Antibody Fv design against a DUF6984 domain-containing protein

The target is a DUF6984 domain-containing protein from Hymenobacteraceae, and the sequence used may be just one domain of it.

Target: MTKRPIKEQELNLVKHLLQLTSKLNFDLTKFTTVIELEDGGMGSIRFINNKPARVYGTDLVQVEYIDEDKVPVLITVTIGNHQELFELEFWKVDFGKLLRNPNPSEITIKN

Starting Fv: VH: QVQLVQSGAELKKPGASVKLSCKASGYTFLQFFISWVKQATGQGLEWIGEIHAEEQPRYYNEKFKGRATLTADKSTSTAYMELRSLRSEDSAVYFCARTKFRFALGIWGTGTTVTVSS VL: DIQMTQSPSSLSASVGDRVTITCKASDHALGGPAWYQQKPGQAPRLLISGASKRMTGVPSRFSGSGTGKDYTLTISSLQPEDFATYYCQQTVGGNWTFGGGTKVEIK

In silico complex, binder last:
């Protein structure tokens, strides 16, 4: 488990996704430390805080990104069991590693 | 060569418990969830729950909550499902499968047949 | 909870036929469903992920399509080894839910 500061690209993506839901209740200055998840190179991160017994609660917003190999990647901002930002999650649908981190302009919403 | 090898068939009486195993090989066990799926004879697939191998948060189908317990042993790369208070309707093949979490089931175990008969 | 309505429940077709199986979600699911093949006495095998991405080793005659709530698995030219039951699965946004299955019988 590797704690580190959130990267600017990660933070910009989270900000973009939160604006899509009109749920801007989070003070992002409080979400500055993350851990990288061991997810096979998909690049998922978990926001660190001092809440006890943290687990997944619900999905807040989900979007799609098409990676360089044309494989869809589902990107989700999740909420934990204390109603806090929990993870920025990447799931590449063939379970392959993420080849390039998305910019906000590359995000789509499917109906 | 990624494999999930499941324990052998079980014959049980109503009211008993069973603990099924699912041994992973050919990948980093700690990086993924193991999901459990029930298939009664001639029936479809029914999700039971899933567990993260390292952190071990557990998520259950409400239908099985209270009777099913999911565990994992990191040192042997083995996931377990215990089902208590068995009934005849618990007779089924039980599969384990690998997933990232709440997503598609990419790798499946061979299944374990559980027969509950009075 | 999300339900997946799969149709037909069974069908018979000849080798070489085009076969279409449909799956309708009760609610919208981003990323689309997974599709599985299960032969008698075997575990399911993941064929299609994210509505349309064919998994490695799956023959090109299998394709998935659809958006929103309506999805299709197509076998463009049915082969004898395609005798199986096919399931769709909701993979995001709710409880894990499988369709009821479609048994494909080769005539």
């Amino acid at each position: 488990m590797t704690k580190r500061p959130i990267k600017e690209q990660e933070l910009n993506l989270v900000k973009h996704l939160l604006q899509l839901t009109s749920k801007l209740n989070f003070d992002l200055t409080k979400f500055t430390t993350v851990i990288e998840l061991e997810d096979g190179g998909m690049g998922s991160i978990r926001f660190i805080n001092n809440k006890p017994a943290r687990v997944y609660g619900t999905d807040l917003v989900q979007v799609e990104y098409i990676d360089e190999d044309k494989v869809p990647v589902l990107i989700t901002v999740t909420i934990g069991n204390h109603q806090e930002l929990f993870e920025l999650e990447f799931w590449k649908v063939d379970f392959g590693k993420l080849l390039r981190n998305p910019n906000p302009s590359e995000i789509t919403i499917k109906n | 060569q990624v494999q999930l090898v499941q324990s052998g068939a079980e014959l049980k009486k109503p009211g008993a418990s069973v603990k099924l195993s699912c041994k992973a090989s050919g990948y980093t066990f700690l990086q993924f969830f193991i999901s459990w799926v029930k298939q009664a004879t001639g029936q479809g697939l029914e999700w039971i729950g899933e567990i993260h191998a390292e952190e071990q948060p557990r998520y259950y189908n409400e239908k099985f909550k209270g009777r099913a317990t999911l565990t994992a042993d990191k040192s042997t790369s083995t996931a377990y499902m215990e089902l208590r208070s068995l009934r005849s309707e618990d007779s089924a093949v039980y599969f384990c499968a690998r997933t990232k979490f709440r997503f598609a089931l990419g790798i499946w175990g061979t299944g374990t047949t559980v027969t509950v008969s009075s | 909870d999300i339900q997946m309505t799969q149709s037909p429940s069974s069908l018979s077709a000849s080798v070489g036929d085009r076969v279409t199986i449909t799956c309708k979600a009760s609610d919208h699911a981003l990323g689309g469903p997974a599709w599985y093949q299960q032969k008698p006495g075997q575990a399911p095998r993941l064929l299609i992920s994210g509505a349309s991405k064919r998994m490695t080793g799956v023959p090109s005659r299998f394709s998935g399509s659809g958006t929103g709530k309506d999805y299709t698995l197509t076998i463009s030219s049915l082969q004898p080894e395609d005798f199986a039951t096919y399931y769709c699965q909701q993979t995001v946004g709710g409880n894990w839910t499988f369709g009821g299955g479609t048994k494909v019988e080769i005539k």

The site spans several strands and their neighbouring loops, mixing aromatic side chains (Tyr56, Trp91, Phe95) with charged ones (Asp39, Arg46, Asp59, Glu89). Binder residues are marked HC for the heavy chain or LC for the light chain, and unmarked residues belong to the target. Numbering runs sequentially along each chain and follows no antibody scheme. All structures and outcomes here are computed, not measured, so real binding may differ.

1. HC Y59K comes out far behind the starting design in the prediction. HC Tyr59, in CDR-H2, lies against Tyr56 and hydrogen bonds to its backbone. With lysine there, the Fv cannot be placed reliably on the target. A flexible, charged chain is probably a poor substitute for a ring that offers both a flat surface and a hydroxyl.

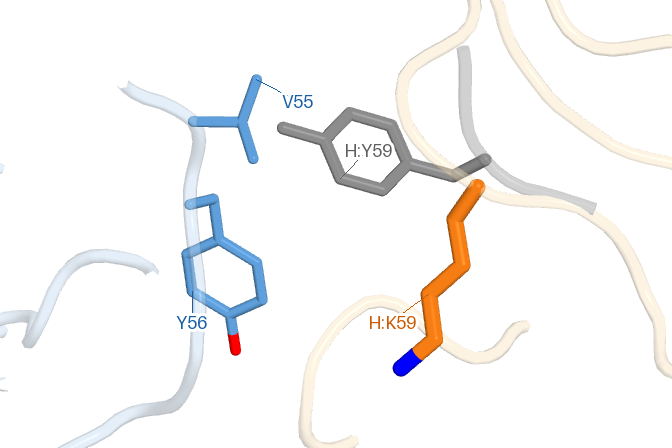
HC Y59K laid onto the earlier pose near Val55 and Tyr56, with the old side chain in gray, the new one in orange and target residues in blue. Dashes in these pictures mark polar contacts in a single prediction; the text follows the consensus of the predictions, so the two can differ.

2. LC G50S is predicted to be harmful relative to the starting design. The CDR-L2 glycine only grazes Val93, whereas the serine hydrogen bonds to Lys110, and HC Phe32 and HC Arg98 gain contact with Phe95. However, LC Ser49 and LC Lys53 both lose Val93, including the backbone hydrogen bond from LC Ser49. The added side chain seems to shift the loop, costing more than it gains.

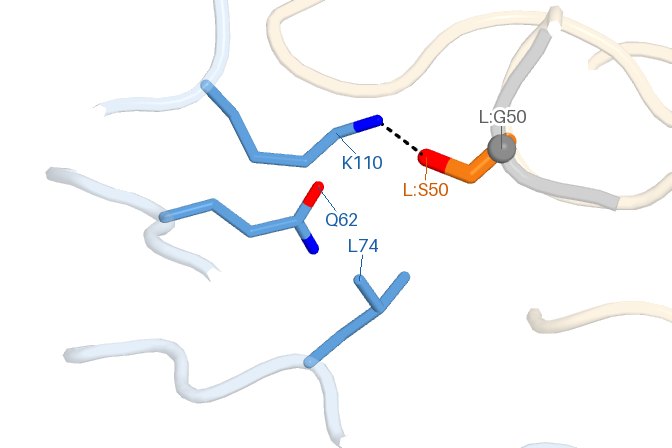
LC G50S, with the old binder laid onto the new pose, near Gln62, Leu74 and Lys110.

3. HC P57K + K100I is predicted to be strongly deleterious, and the starting design remains the running best. HC Pro57 in CDR-H2 only brushes Val55. HC Lys100 in CDR-H3 lies against Met42 and Trp91, forms a salt bridge with Asp39, and hydrogen bonds to Ser44 and the Phe90 backbone. The variant has no dependable placement. Isoleucine cannot make those polar bonds, but a new lysine near Arg46 could also be responsible.

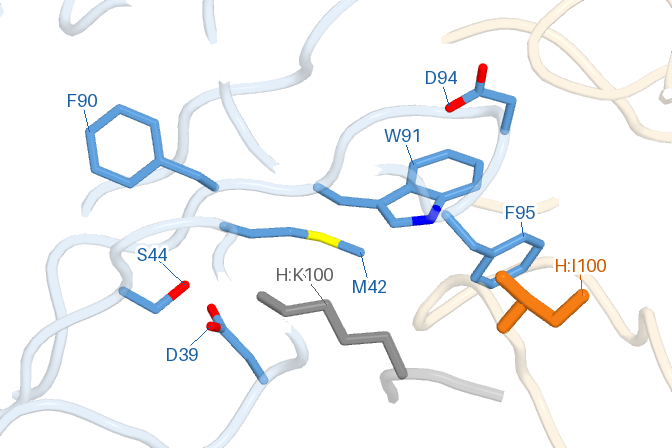
HC K100I laid onto the earlier pose among Asp39, Met42, Ser44, Phe90 and Trp91.

4. HC P57E + G106N comes out ahead in the prediction and becomes the running best, so both mutations carry forward. HC Glu57 takes over the salt bridge to Arg46 from HC Glu55. In CDR-H3, HC Asn106 rests against Phe95, which the glycine hardly reached. HC Lys100 adds a salt bridge to Glu89 and contact with Phe95, while LC Met55 loses Phe95. Either the relocated charge pair or the fuller packing could explain the gain.

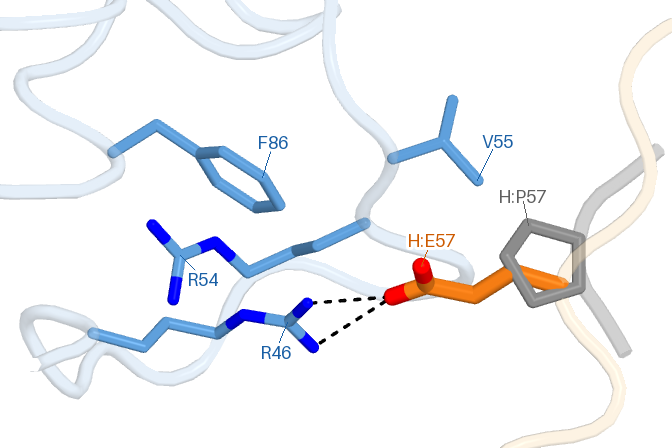
HC P57E beside Arg46, Arg54, Val55 and Phe86.

5. For HC Y59F + LC S49D, the predicted effect is strongly negative. No trustworthy pose emerges. Phenylalanine keeps the ring that meets Val55 and Tyr56 but lacks the hydroxyl. In the framework, LC Ser49 touches Val93 and hydrogen bonds to its backbone, and aspartate would bring a negative charge close to Asp94. Two backbone bonds are put at risk together, so neither mutation can be singled out.

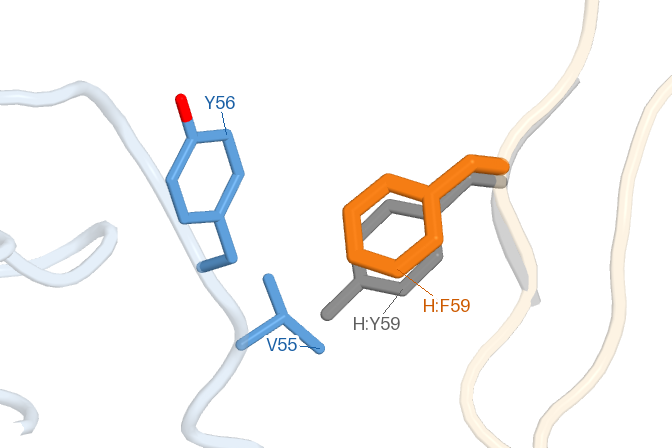
HC Y59F laid onto the earlier pose beside Val55 and Tyr56.

6. HC K100Y falls far behind the running best in the prediction. The lysine's hydrocarbon stem runs past Met42, Trp91 and Phe95, while its amine bonds to Ser44 and Glu89. With tyrosine, the position of the Fv becomes uncertain. This acidic, partly hydrophobic spot appears to need a slender side chain with a positive tip.

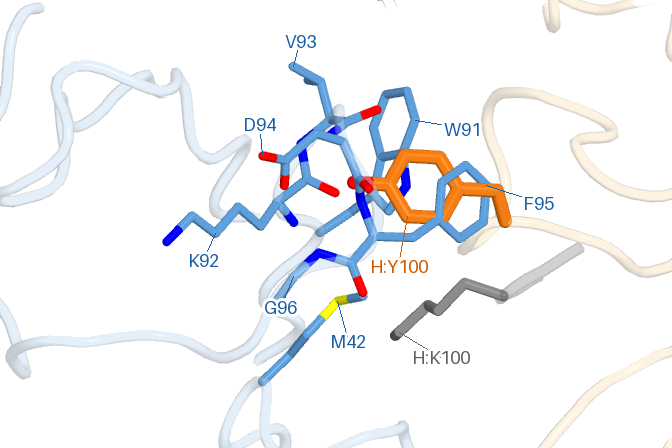
HC K100Y laid onto the earlier pose near Met42, Trp91, Asp94 and Phe95.

7. HC F32R + LC K53H is predicted to be neutral and is not kept. In CDR-H1, HC Phe32 skims Gly40 and Phe95, and the arginine hydrogen bonds to the backbones of Asp39 and Phe95. In CDR-L2, histidine retains the lysine's contacts with Val93 and Asp94 and adds Val71. The extra contacts bring no net benefit, perhaps because polar groups must shed water to make them.

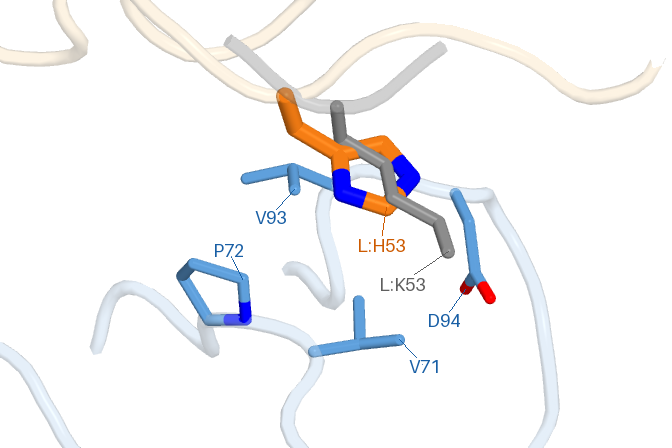
LC K53H beside Val71, Pro72, Val93 and Asp94.

8. HC H52N + E57W comes out level in the prediction, leaving the running best unchanged. In CDR-H2, asparagine gives up the histidine's marginal touch on Glu38. HC Trp57 spreads over Arg46, Val55 and Phe86 and hydrogen bonds to the Arg54 backbone, while HC Glu55 resumes the salt bridge to Arg46. These gains may be offset as HC Tyr59 loses Val55 and HC Lys100 loses Glu89 and Phe95.

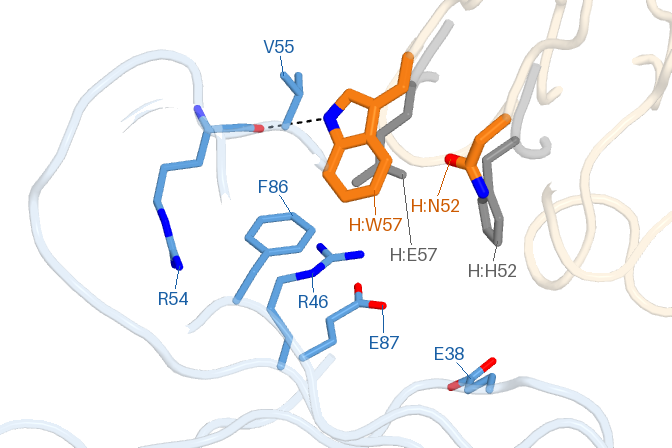
HC H52N + E57W with Glu38, Arg46, Arg54, Val55 and Phe86.

9. HC Y59S is predicted to be very harmful. Serine keeps a hydroxyl but seems too short to reach Val55 and Tyr56, and it holds no lasting contact. The disturbance spreads to CDR-H3, where HC Lys100 loses Ser44, Glu89 and Trp91. Its new bond to the Asp39 backbone, and the new contacts of HC Phe101 with Leu37 and Glu89, do not compensate.

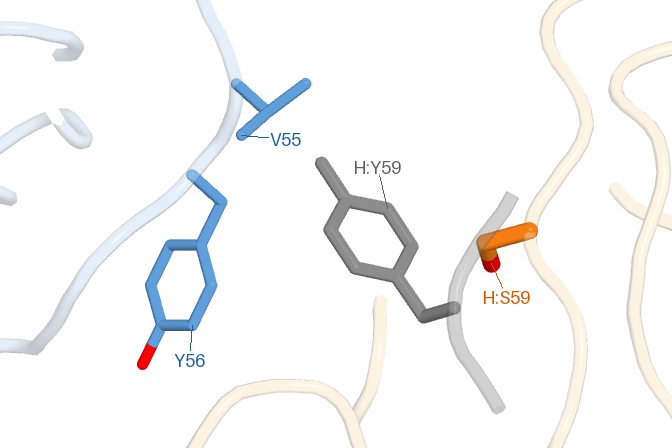
HC Y59S beside Val55 and Tyr56.

10. HC Y59V also has a large negative predicted effect. Valine is hydrophobic, yet it fails to maintain the tyrosine's contact with Val55 and Tyr56. HC Phe101 leaves Tyr56, and HC Lys100 trades Ser44 and Glu89 for the Glu38 backbone. HC Glu55 regains Arg46 and HC Glu57 meets Val55, without rescuing the design. The tyrosine plausibly steadies the pose on which CDR-H3 depends.

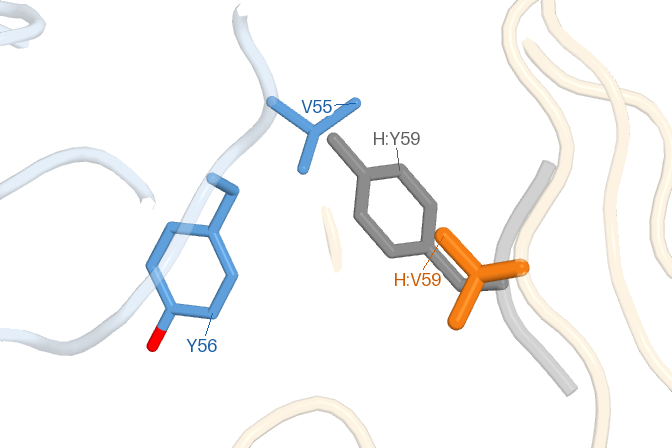
HC Y59V beside Val55 and Tyr56.

11. LC A29I is predicted to be deleterious. Neither alanine nor isoleucine at this CDR-L1 position touches the target consistently, and the only contact lost is the salt bridge from HC Lys100 to Glu89. The bulkier residue may act indirectly through loop shape, but the contacts do not show how.

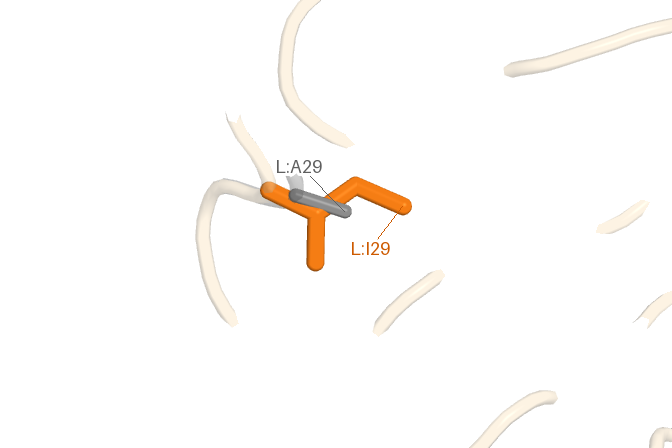
LC A29I, with no target residue close enough to be drawn.

12. HC Y59W + F103L lands well behind the running best in the prediction. The complex no longer settles into a credible arrangement. Tryptophan is bulkier than HC Tyr59 and lacks its hydroxyl, while leucine removes the CDR-H3 ring that lies against Glu89 and Trp91. Either change could be the cause.

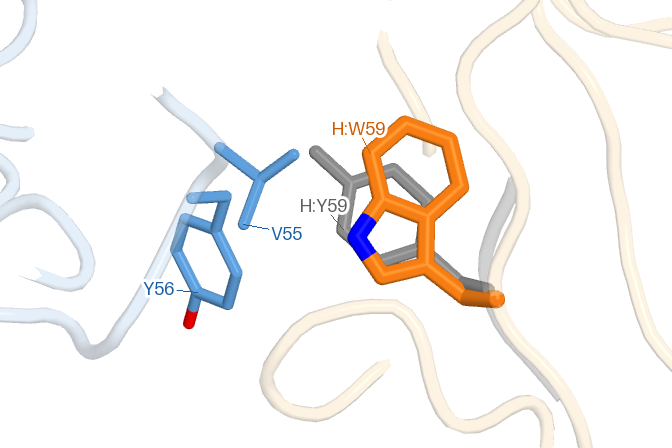
HC Y59W laid onto the earlier pose beside Val55 and Tyr56.

13. HC F101L + LC G93R is predicted to be severely harmful. HC Phe101 in CDR-H3 leans on Tyr56, and LC Gly93 in CDR-L3 sits at the edge of contact with Tyr56 and Asp59. The variant's binding mode is unresolved. Arginine might have paired with Asp59, but crowding there, loss of the aromatic ring, or both may outweigh that attraction.

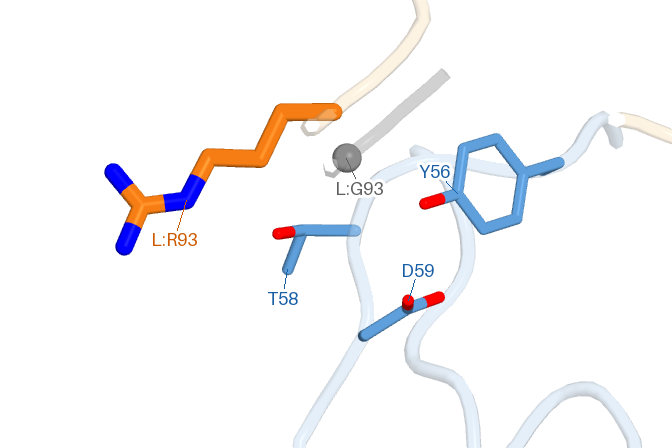
LC G93R near Tyr56, Thr58 and Asp59.

14. HC E55N is predicted to be beneficial and is carried forward as the running best. With HC Glu57 paired to Arg46, HC Glu55 touches only Met1. Asparagine makes no persistent contact, and HC Ala104 loses Phe95, so the contacts do not explain the gain. Removing a spare negative charge near HC Glu57 may ease repulsion.

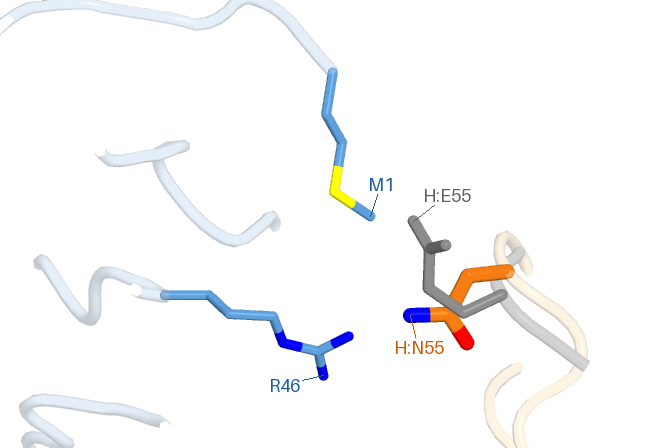
HC E55N near Met1 and Arg46.

15. HC F103Y is predicted to be harmless but no more helpful, and is not kept. Tyrosine preserves the contact with Trp91 and also touches and hydrogen bonds to Glu89. HC Ala104 regains Phe95 and LC Lys53 regains Asp94. Glu89 already pairs with HC Lys100 and HC Arg102, so another partner may add little.

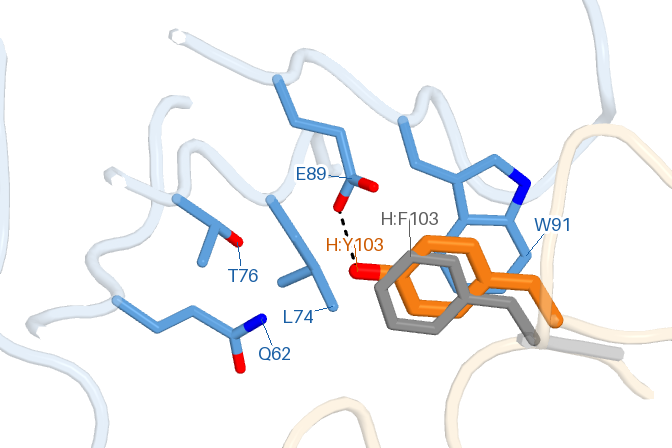
HC F103Y among Gln62, Leu74, Thr76, Glu89 and Trp91.

The best design overall is design 14, carrying HC E55N + P57E + G106N. It comes out ahead of the start in the prediction, and its interface is modelled with confidence.

Final Fv: VH: QVQLVQSGAELKKPGASVKLSCKASGYTFLQFFISWVKQATGQGLEWIGEIHAENQERYYNEKFKGRATLTADKSTSTAYMELRSLRSEDSAVYFCARTKFRFALNIWGTGTTVTVSS VL: DIQMTQSPSSLSASVGDRVTITCKASDHALGGPAWYQQKPGQAPRLLISGASKRMTGVPSRFSGSGTGKDYTLTISSLQPEDFATYYCQQTVGGNWTFGGGTKVEIK

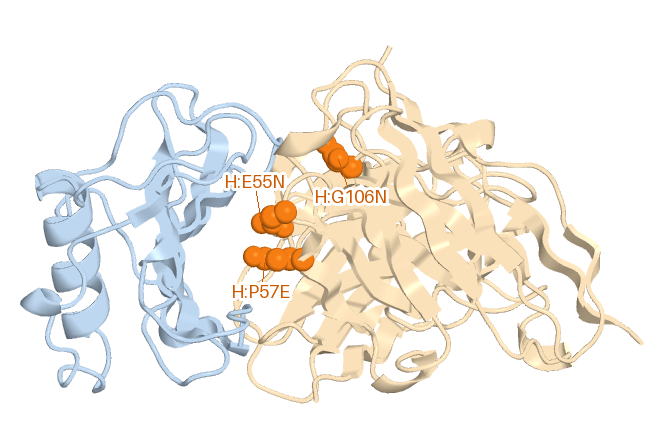
The final complex, with the target in pale blue, the binder in pale orange and the side chains that differ from the start as orange spheres.

Against this target, the predictions most clearly favor two anchors. One is tyrosine at HC 59, covering Val55 and Tyr56 and bonding to the Tyr56 backbone. The other is lysine at HC 100, passing Met42 and Trp91 to reach Asp39, Ser44 and Glu89. Every design that replaces either falls far behind.

Around these, HC Phe101 and HC Arg102 meet Tyr56, and the arginine pairs with Asp59 and Glu89, though neither residue is tested alone. At HC 103, phenylalanine and tyrosine serve equally against Trp91. The predictions favor neutral asparagine at HC 55 once HC Glu57 engages Arg46. That glutamate and HC Asn106, against Phe95, are supported only as a pair, and tryptophan at HC 57 is tolerated alongside HC Asn52.

On the light chain, they favor glycine at LC 50, alanine at LC 29 and preserving the hold of LC Ser49 on Val93. They disfavor added bulk at those two small residues, and extra hydrogen bonds bought at the expense of existing contacts.